Interviewer: The target is the Tol-pal system-associated acyl-CoA thioesterase from Gammaproteobacteria.

Target sequence: MKAVSDFNWPVRVYFEDTDAGGIVYHARYLYFLERARTEWLRDLGFNQSELKQQNVMFVVRDMNIKWQKPAMLDEPLDISVSIVEAKKASLKMQQIISTTTEQKVQADVTIACIDAMNKKPMAIPRAIIDLITNRIEQGAKCE

Starting nanobody, numbered sequentially along the chain: QVQLQESGGGLVQPGGSLRLSCAASGTDIGRFRTGWYRQAPGKERELVASINGNGRIIYAESVEGRFTISRDNVKNTLYLQMNSLKPEDTAMYYCRDNYHQSWGQGTQVTVSS

Modelled complex:
């Protein structure tokens, strides 16, 4: 059985993403990764603005990123999100940026849940963690 | 514009079965997470089952093993097969598209002897 990520999001490379050499500037990959995480949360039925009104915010705590191959202008990219580990106040994710033929970027990302008012750690809301736990259980059999 | 049209609800005896359908337009149920929610009188709307573009399915604990979500991407139609129905399953059932945050009008399921 072939492993399948929890979520995928398409991104096309535009002029604004590239440098003078016609390849994606290394920092732009972080925007692609973040868009996919935002849409992953929407896939679960939540969005950042509504969560912030409830004093819930997710922030990147740590990221290890490997730029393996460059992406080019007009390339259609696929950005994956896979939950590797879920803790009380944080999530570990793996994200892959690829085309149909090759992997471009691999990132290991730790997301922390914080109280938007005081910026201190808080537990991930149960409504969210229950959905994440269900997905991890079902997805684990595909690996 | 997203339109979600539920059908297949009705009155059924405990232990019976029903199959709900949600015909969708203006969205792609093969790409965006779509699902079934229900609301019983006096209760908040709750998730029953959903499926996303990668085929990842979520079931509420109360229906797991009895209900099956499926879809026909060619017809752009979402289904919910409801077996071993209980009086507690009585509710208005709604189809939802999470990406567009759109709801259908609902179809009533009533389980009573």

All structures and changes in binding here come from computation, not measurement.

What does the substitution N54M do in the nanobody's CDR2?

Designer: Computed binding goes down sharply. Asn54 hydrogen bonds to the target's Ser5 and Asn8 and rests against Phe7. With methionine there is no reliable placement of the nanobody, so I can only infer that the small amide's hydrogen bonds help anchor it.

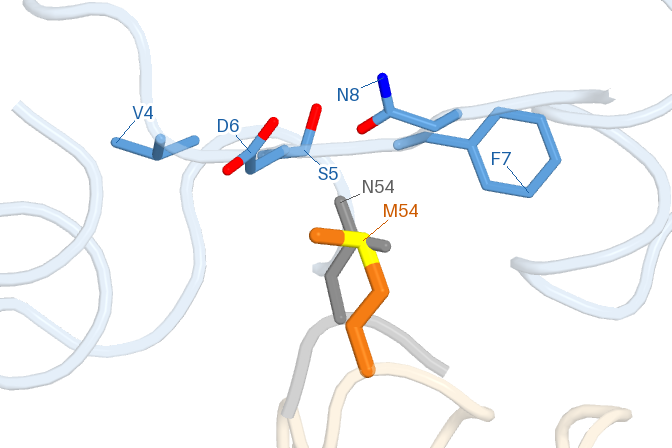
N54M beside target residues Val4 to Asn8, with the old side chain gray, the new one orange and the target's residues blue. The close-ups each come from a single predicted structure, whose polar contacts are dashed; the discussion ignores those that don't recur across predictions.

Interviewer: Back on the starting design, what about I58D, also in CDR2?

Designer: That mutant ranks worse. Ile58 lies against the target's helical Leu131, Asn134 and Arg135, and aspartate trades that packing for a salt bridge to Arg135. Contacts form with the target's tail, but the binder's Phe32 leaves target Trp9, and its Asn52 loses hydrogen bonds to Asp6 and Asp43. This spot seems to prefer a nonpolar side chain.

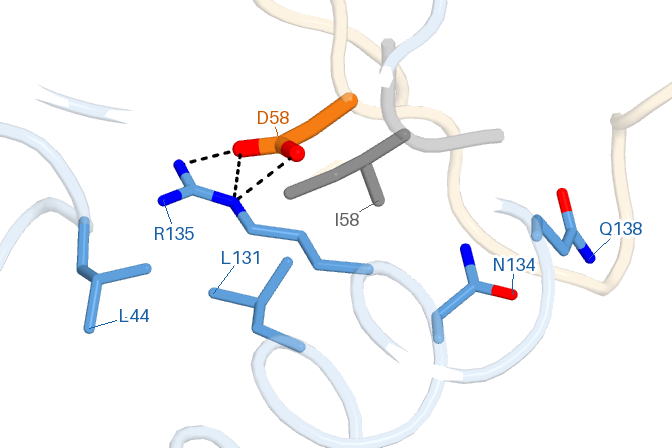
I58D with the target's Leu131, Asn134 and Arg135.

Interviewer: And R56K, in the same loop?

Designer: It is computed to be favorable, and becomes the best design so far. Lysine keeps arginine's salt bridge to target Asp6 and its hydrogen bond to the Val4 backbone, while packing against Val4 and Asp6 instead of Val4 and Gly139. The nanobody also repositions, taking its Arg33 away from the target's Arg135. Relieving that repulsion between positive charges may contribute.

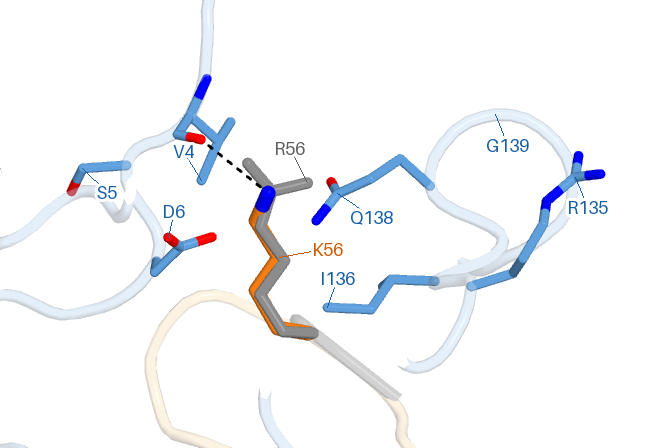
R56K with the target's Val4, Asp6 and Gly139.

Interviewer: With Lys56 in place, how does R33F in CDR1 fare?

Designer: It ranks far worse. Arg33 engages the target's helical Asp43 through a salt bridge, a hydrogen bond to its backbone and close packing. Phenylalanine offers neither charge nor a side-chain donor, and the mutant finds no dependable binding position. That suggests Asp43 needs a polar partner.

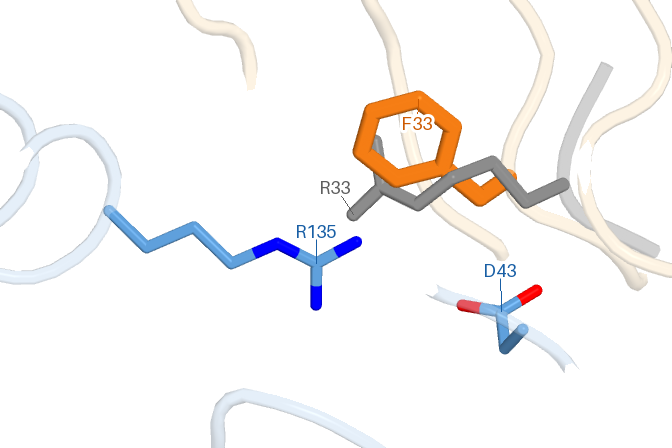
R33F with the target's Asp43 and Arg135.

Interviewer: What happens with the charge reversal R31E, also in CDR1?

Designer: There is a large drop in computed binding. Arg31 only grazes the target's Trp9 and Pro10, and glutamate makes no lasting contact. The nanobody moves, and its Asn54 loses a hydrogen bond to Ser5 and its packing against Phe7. Arg31's own contacts are too slight to explain the drop.

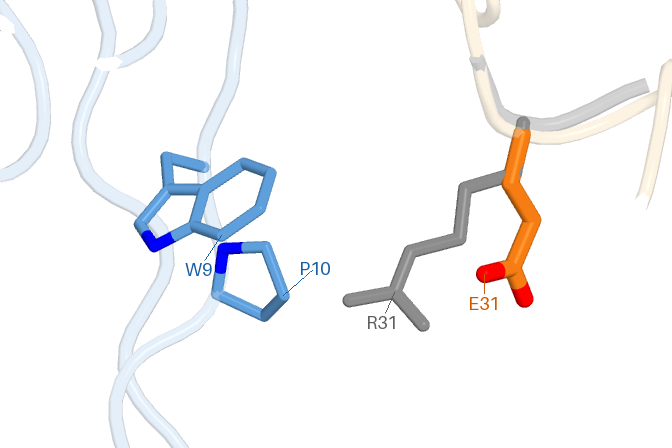
R31E near the target's Trp9 and Pro10.

Interviewer: In CDR3, what is the effect of Y99G?

Designer: It is computed to be strongly unfavorable. The Tyr99 ring sits against the target's Trp9 and Arg42, whereas glycine hardly reaches Arg42. The nanobody resettles, its Asn52 and Asn54 lose hydrogen bonds to Asp43 and Ser5, and its Arg33 comes near target Arg135 again. The ring probably steadies the whole arrangement.

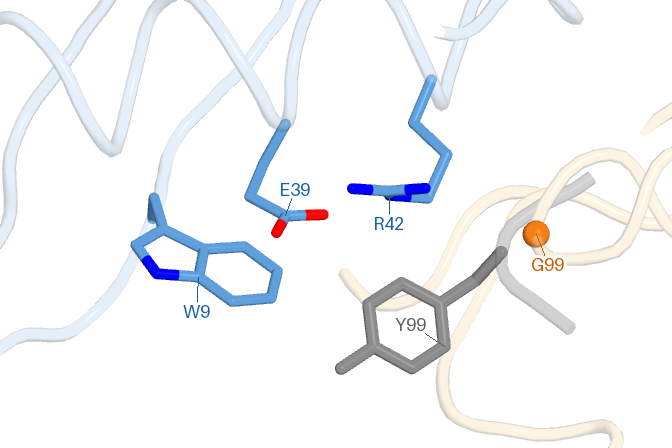
Y99G with the target's Trp9, Glu39 and Arg42.

Interviewer: And Y99N at that position?

Designer: This ranks worse than the best design so far. Asparagine loses Trp9 and just brushes Arg42. The binder again moves, giving up hydrogen bonds from its Asn54 to Ser5 and from its Lys56 to the Val4 backbone. A small amide apparently cannot replace the broad aromatic face.

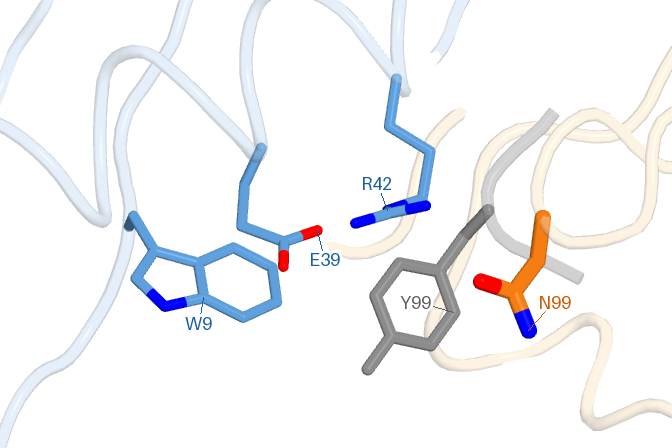
Y99N with the target's Trp9, Glu39 and Arg42.

Interviewer: What about the neighboring CDR3 substitution, N98T?

Designer: Computed binding goes down. Asn98 hydrogen bonds to the backbone of target Asp43 and lies against Gly45. Threonine keeps the bond but not the packing. The binder's Tyr99 gains a hydrogen bond to Glu39, while its Phe32 leaves Trp9 and its Asn52 lets go of Asp43. Keeping that backbone bond seems insufficient on its own.

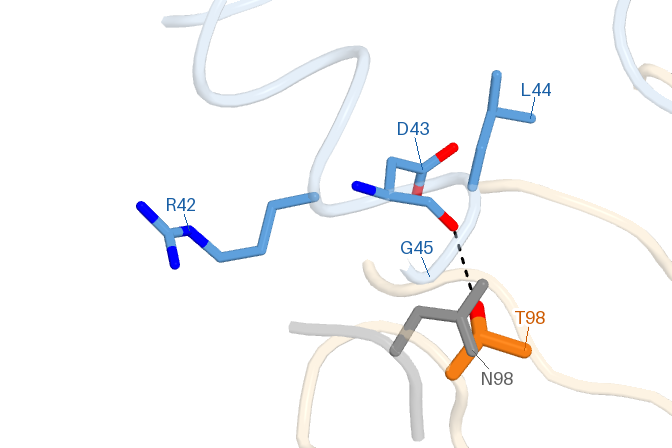
N98T with target residues Arg42 to Gly45.

Interviewer: How does N98F compare?

Designer: Computed binding goes up, so Phe98 joins Lys56 in the best design so far. The ring gives up the Asp43 backbone bond and spreads across the target's Leu44, Gly45 and Leu131. As the nanobody adjusts, its Tyr99 packs and hydrogen bonds with Glu39, though its Phe32, Asn52 and Asn54 lose contacts. The threonine mutant shares several of those changes, so covering the hydrophobic patch is the likelier source of the gain.

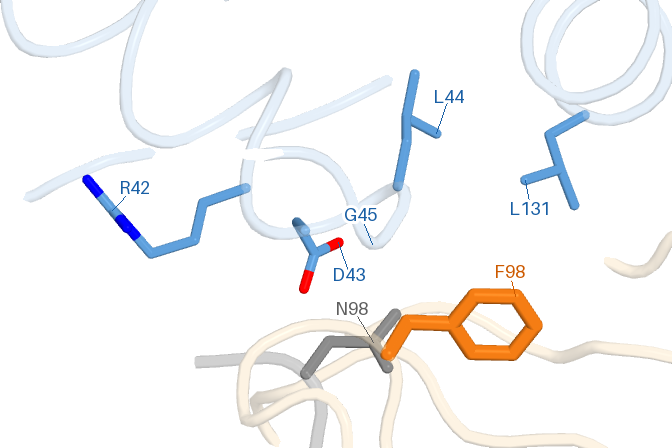
N98F with the target's Asp43, Leu44, Gly45 and Leu131.

Interviewer: On that design, what does R31F do in CDR1?

Designer: The mutant ranks far worse. Arg31's light touch on the target's Trp9 and Pro10 disappears, phenylalanine finds no consistent partner, and the nanobody sits differently. Both an acidic and an aromatic replacement are computed to be costly, so arginine may help set the orientation, but the contacts do not show how.

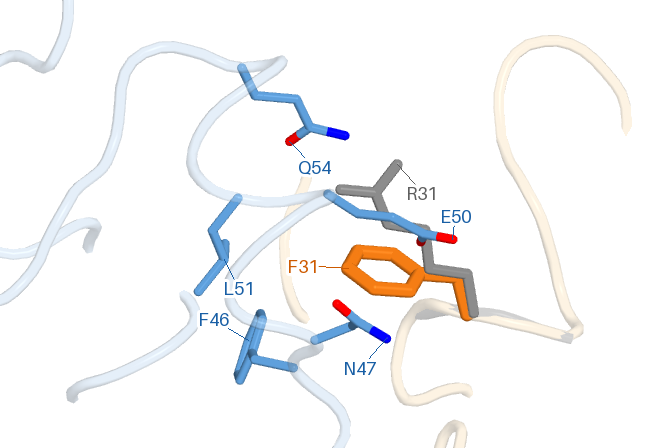
R31F, with the old binder overlaid on the new pose, near the target's Phe46, Asn47 and Glu50.

Interviewer: What about F98L in CDR3?

Designer: That is computed to be very unfavorable. Where phenylalanine spans the target's Leu44, Gly45 and Leu131, leucine reaches only Leu44. The binder's Gln101 picks up a hydrogen bond to Asn47, but its Arg33 and Asn54 lose bonds to Asp43 and Ser5. Size and shape appear to matter here as well as hydrophobicity.

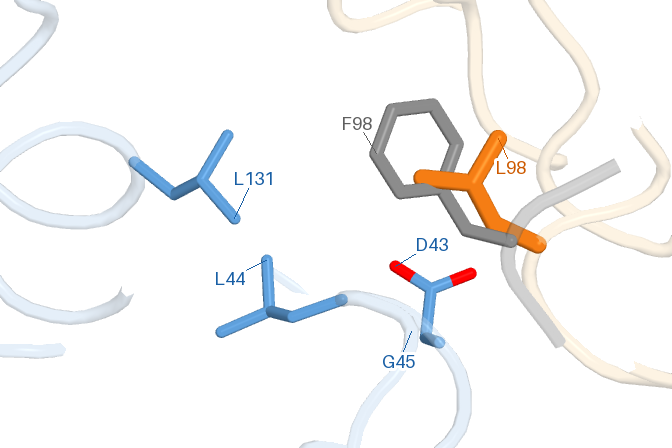
F98L with the target's Leu44, Gly45 and Leu131.

Interviewer: And I58V in CDR2?

Designer: It ranks better, and Val58 is carried forward with Lys56 and Phe98. Isoleucine now contacts the target's Leu131, Ile136 and Glu137, and valine keeps just Leu131. Meanwhile the binder's framework residue Leu47 comes to rest against Asp130. Perhaps the shorter side chain lets the framework approach the helix while, unlike aspartate, keeping the contact nonpolar.

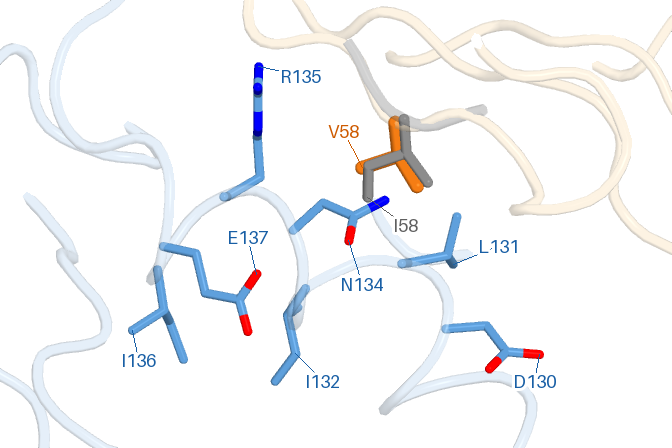
I58V with the target's Asp130, Leu131, Ile136 and Glu137.

Interviewer: How does Y99N fare in this new setting?

Designer: Computed binding goes down. Tyr99 here nestles among the target's Trp9, Glu39, Arg42 and Asp43, and hydrogen bonds to Glu39. Asparagine retains only packing against Arg42, and the binder's Gln101 loses its hydrogen bond to Glu50. As before, the side chain looks too short to span the site.

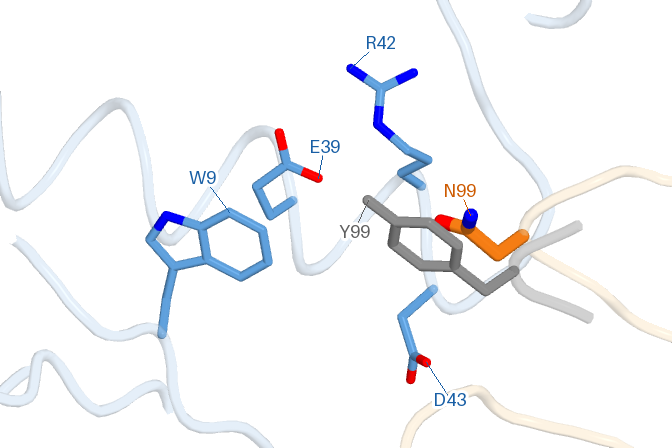
Y99N with the target's Trp9, Glu39, Arg42 and Asp43.

Interviewer: And the longer amide, Y99Q?

Designer: It ranks far worse than the best design so far. Glutamine makes only glancing contact with target Arg42 and misses tyrosine's other partners. The binder's Lys56 loses Val4, its Leu47 leaves Asp130, and its Arg33 nears the like-charged Arg135. Extra length does not help, which points to the ring, perhaps with its hydroxyl, as the important feature.

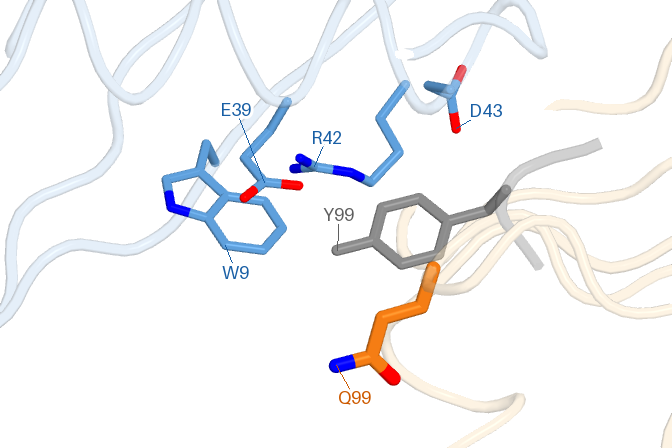
Y99Q with the target's Trp9, Glu39, Arg42 and Asp43.

Interviewer: What does I51R do in CDR2?

Designer: Computed binding falls steeply. Ile51 has no persistent contact with the target, and the arginine mutant yields no trustworthy complex, so contacts cannot explain it. In nanobodies this isoleucine commonly points inward and supports CDR2, and a long charged side chain might disturb that support.

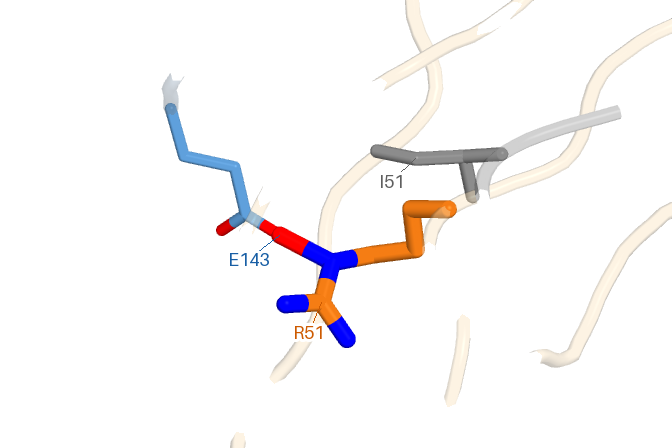
I51R with the target's Glu143.

Interviewer: What about G55S, in the same loop?

Designer: Computed binding is essentially unchanged, and the best design so far keeps Gly55. Neither glycine nor serine stays in touch with the target. The loop seems to accept a small side chain here without gaining anything from it.

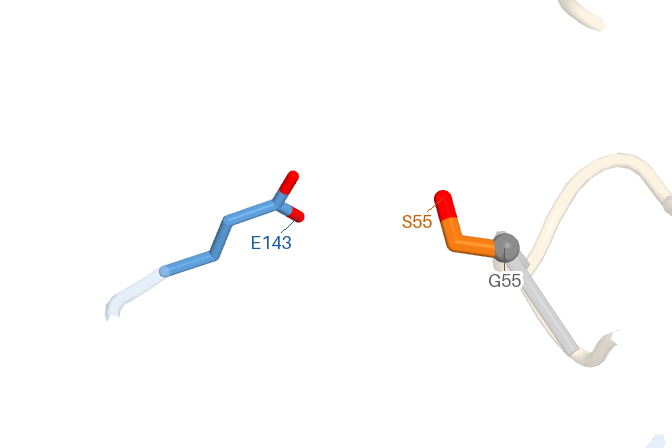
G55S with the target's Glu143.

Interviewer: With Val58 present, what is the result of F98L?

Designer: The substitution is computed to be unfavorable. This time leucine reaches the target's Leu44 and Leu131 but misses Gly45, which the binder's Gln101 now lies against. That fuller coverage may be why the penalty is milder than before, yet the flat ring still appears to fit the patch better.

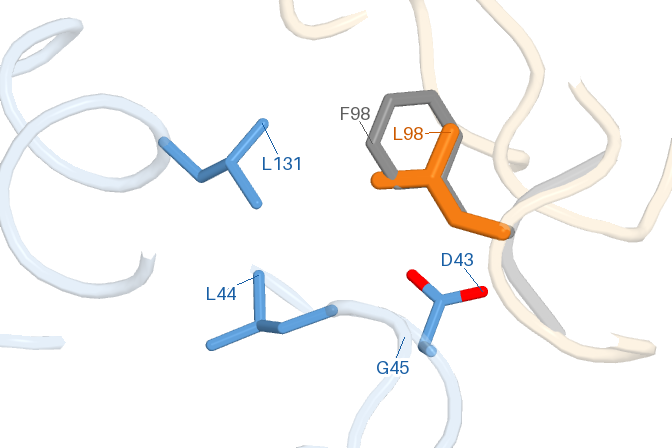
F98L with the target's Leu44, Gly45 and Leu131.

Interviewer: And Y59F in CDR2?

Designer: It ranks about the same, so Tyr59 stays. Tyrosine's backbone hydrogen bonds to the target's Asn134, while phenylalanine shows no regular contact. The substitution removes only the hydroxyl, and neither that nor the lost backbone bond seems to count for much.

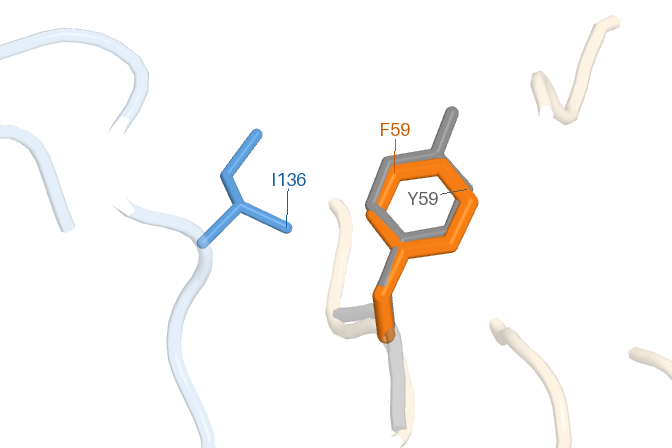
Y59F near the target's Ile136.

Interviewer: Which design comes out best overall?

Designer: The one carrying R56K, I58V and N98F. It ranks far better than the start, and its interface is predicted with confidence.

Final sequence: QVQLQESGGGLVQPGGSLRLSCAASGTDIGRFRTGWYRQAPGKERELVASINGNGKIVYAESVEGRFTISRDNVKNTLYLQMNSLKPEDTAMYYCRDFYHQSWGQGTQVTVSS

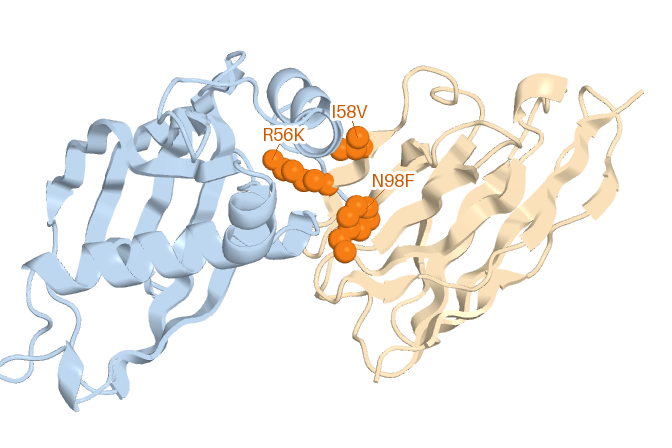
The whole final complex, with the target pale blue, the binder pale orange and the side chains that differ from the start as orange spheres.

Interviewer: What does this target want from a binder?

Designer: The predictions favor aromatic side chains in CDR3. Phenylalanine at 98 covers the target's Leu44, Gly45 and Leu131, and tyrosine at 99 lies among Trp9, Glu39, Arg42 and Asp43, with a hydrogen bond to Glu39.

Along the target's N-terminal stretch, they favor polar partners from CDR2: Asn52 and Asn54 for hydrogen bonds to Asp6, Ser5 and Asn8, and lysine at 56 for the salt bridge to Asp6. In CDR1, they favor keeping Arg33 against target Asp43, preferably clear of Arg135. Position 58 does best with a small nonpolar valine against target Leu131, with the binder's Leu47 alongside.

They argue against shrinking either CDR3 ring, putting aspartate at 58, or swapping Arg33 or Asn54 for hydrophobic residues. Serine at 55 and phenylalanine at 59 are tolerated, but the binder's Arg31 and Ile51 are best left alone, since the replacements tried are computed to be very costly even though these residues have little or no contact with the target.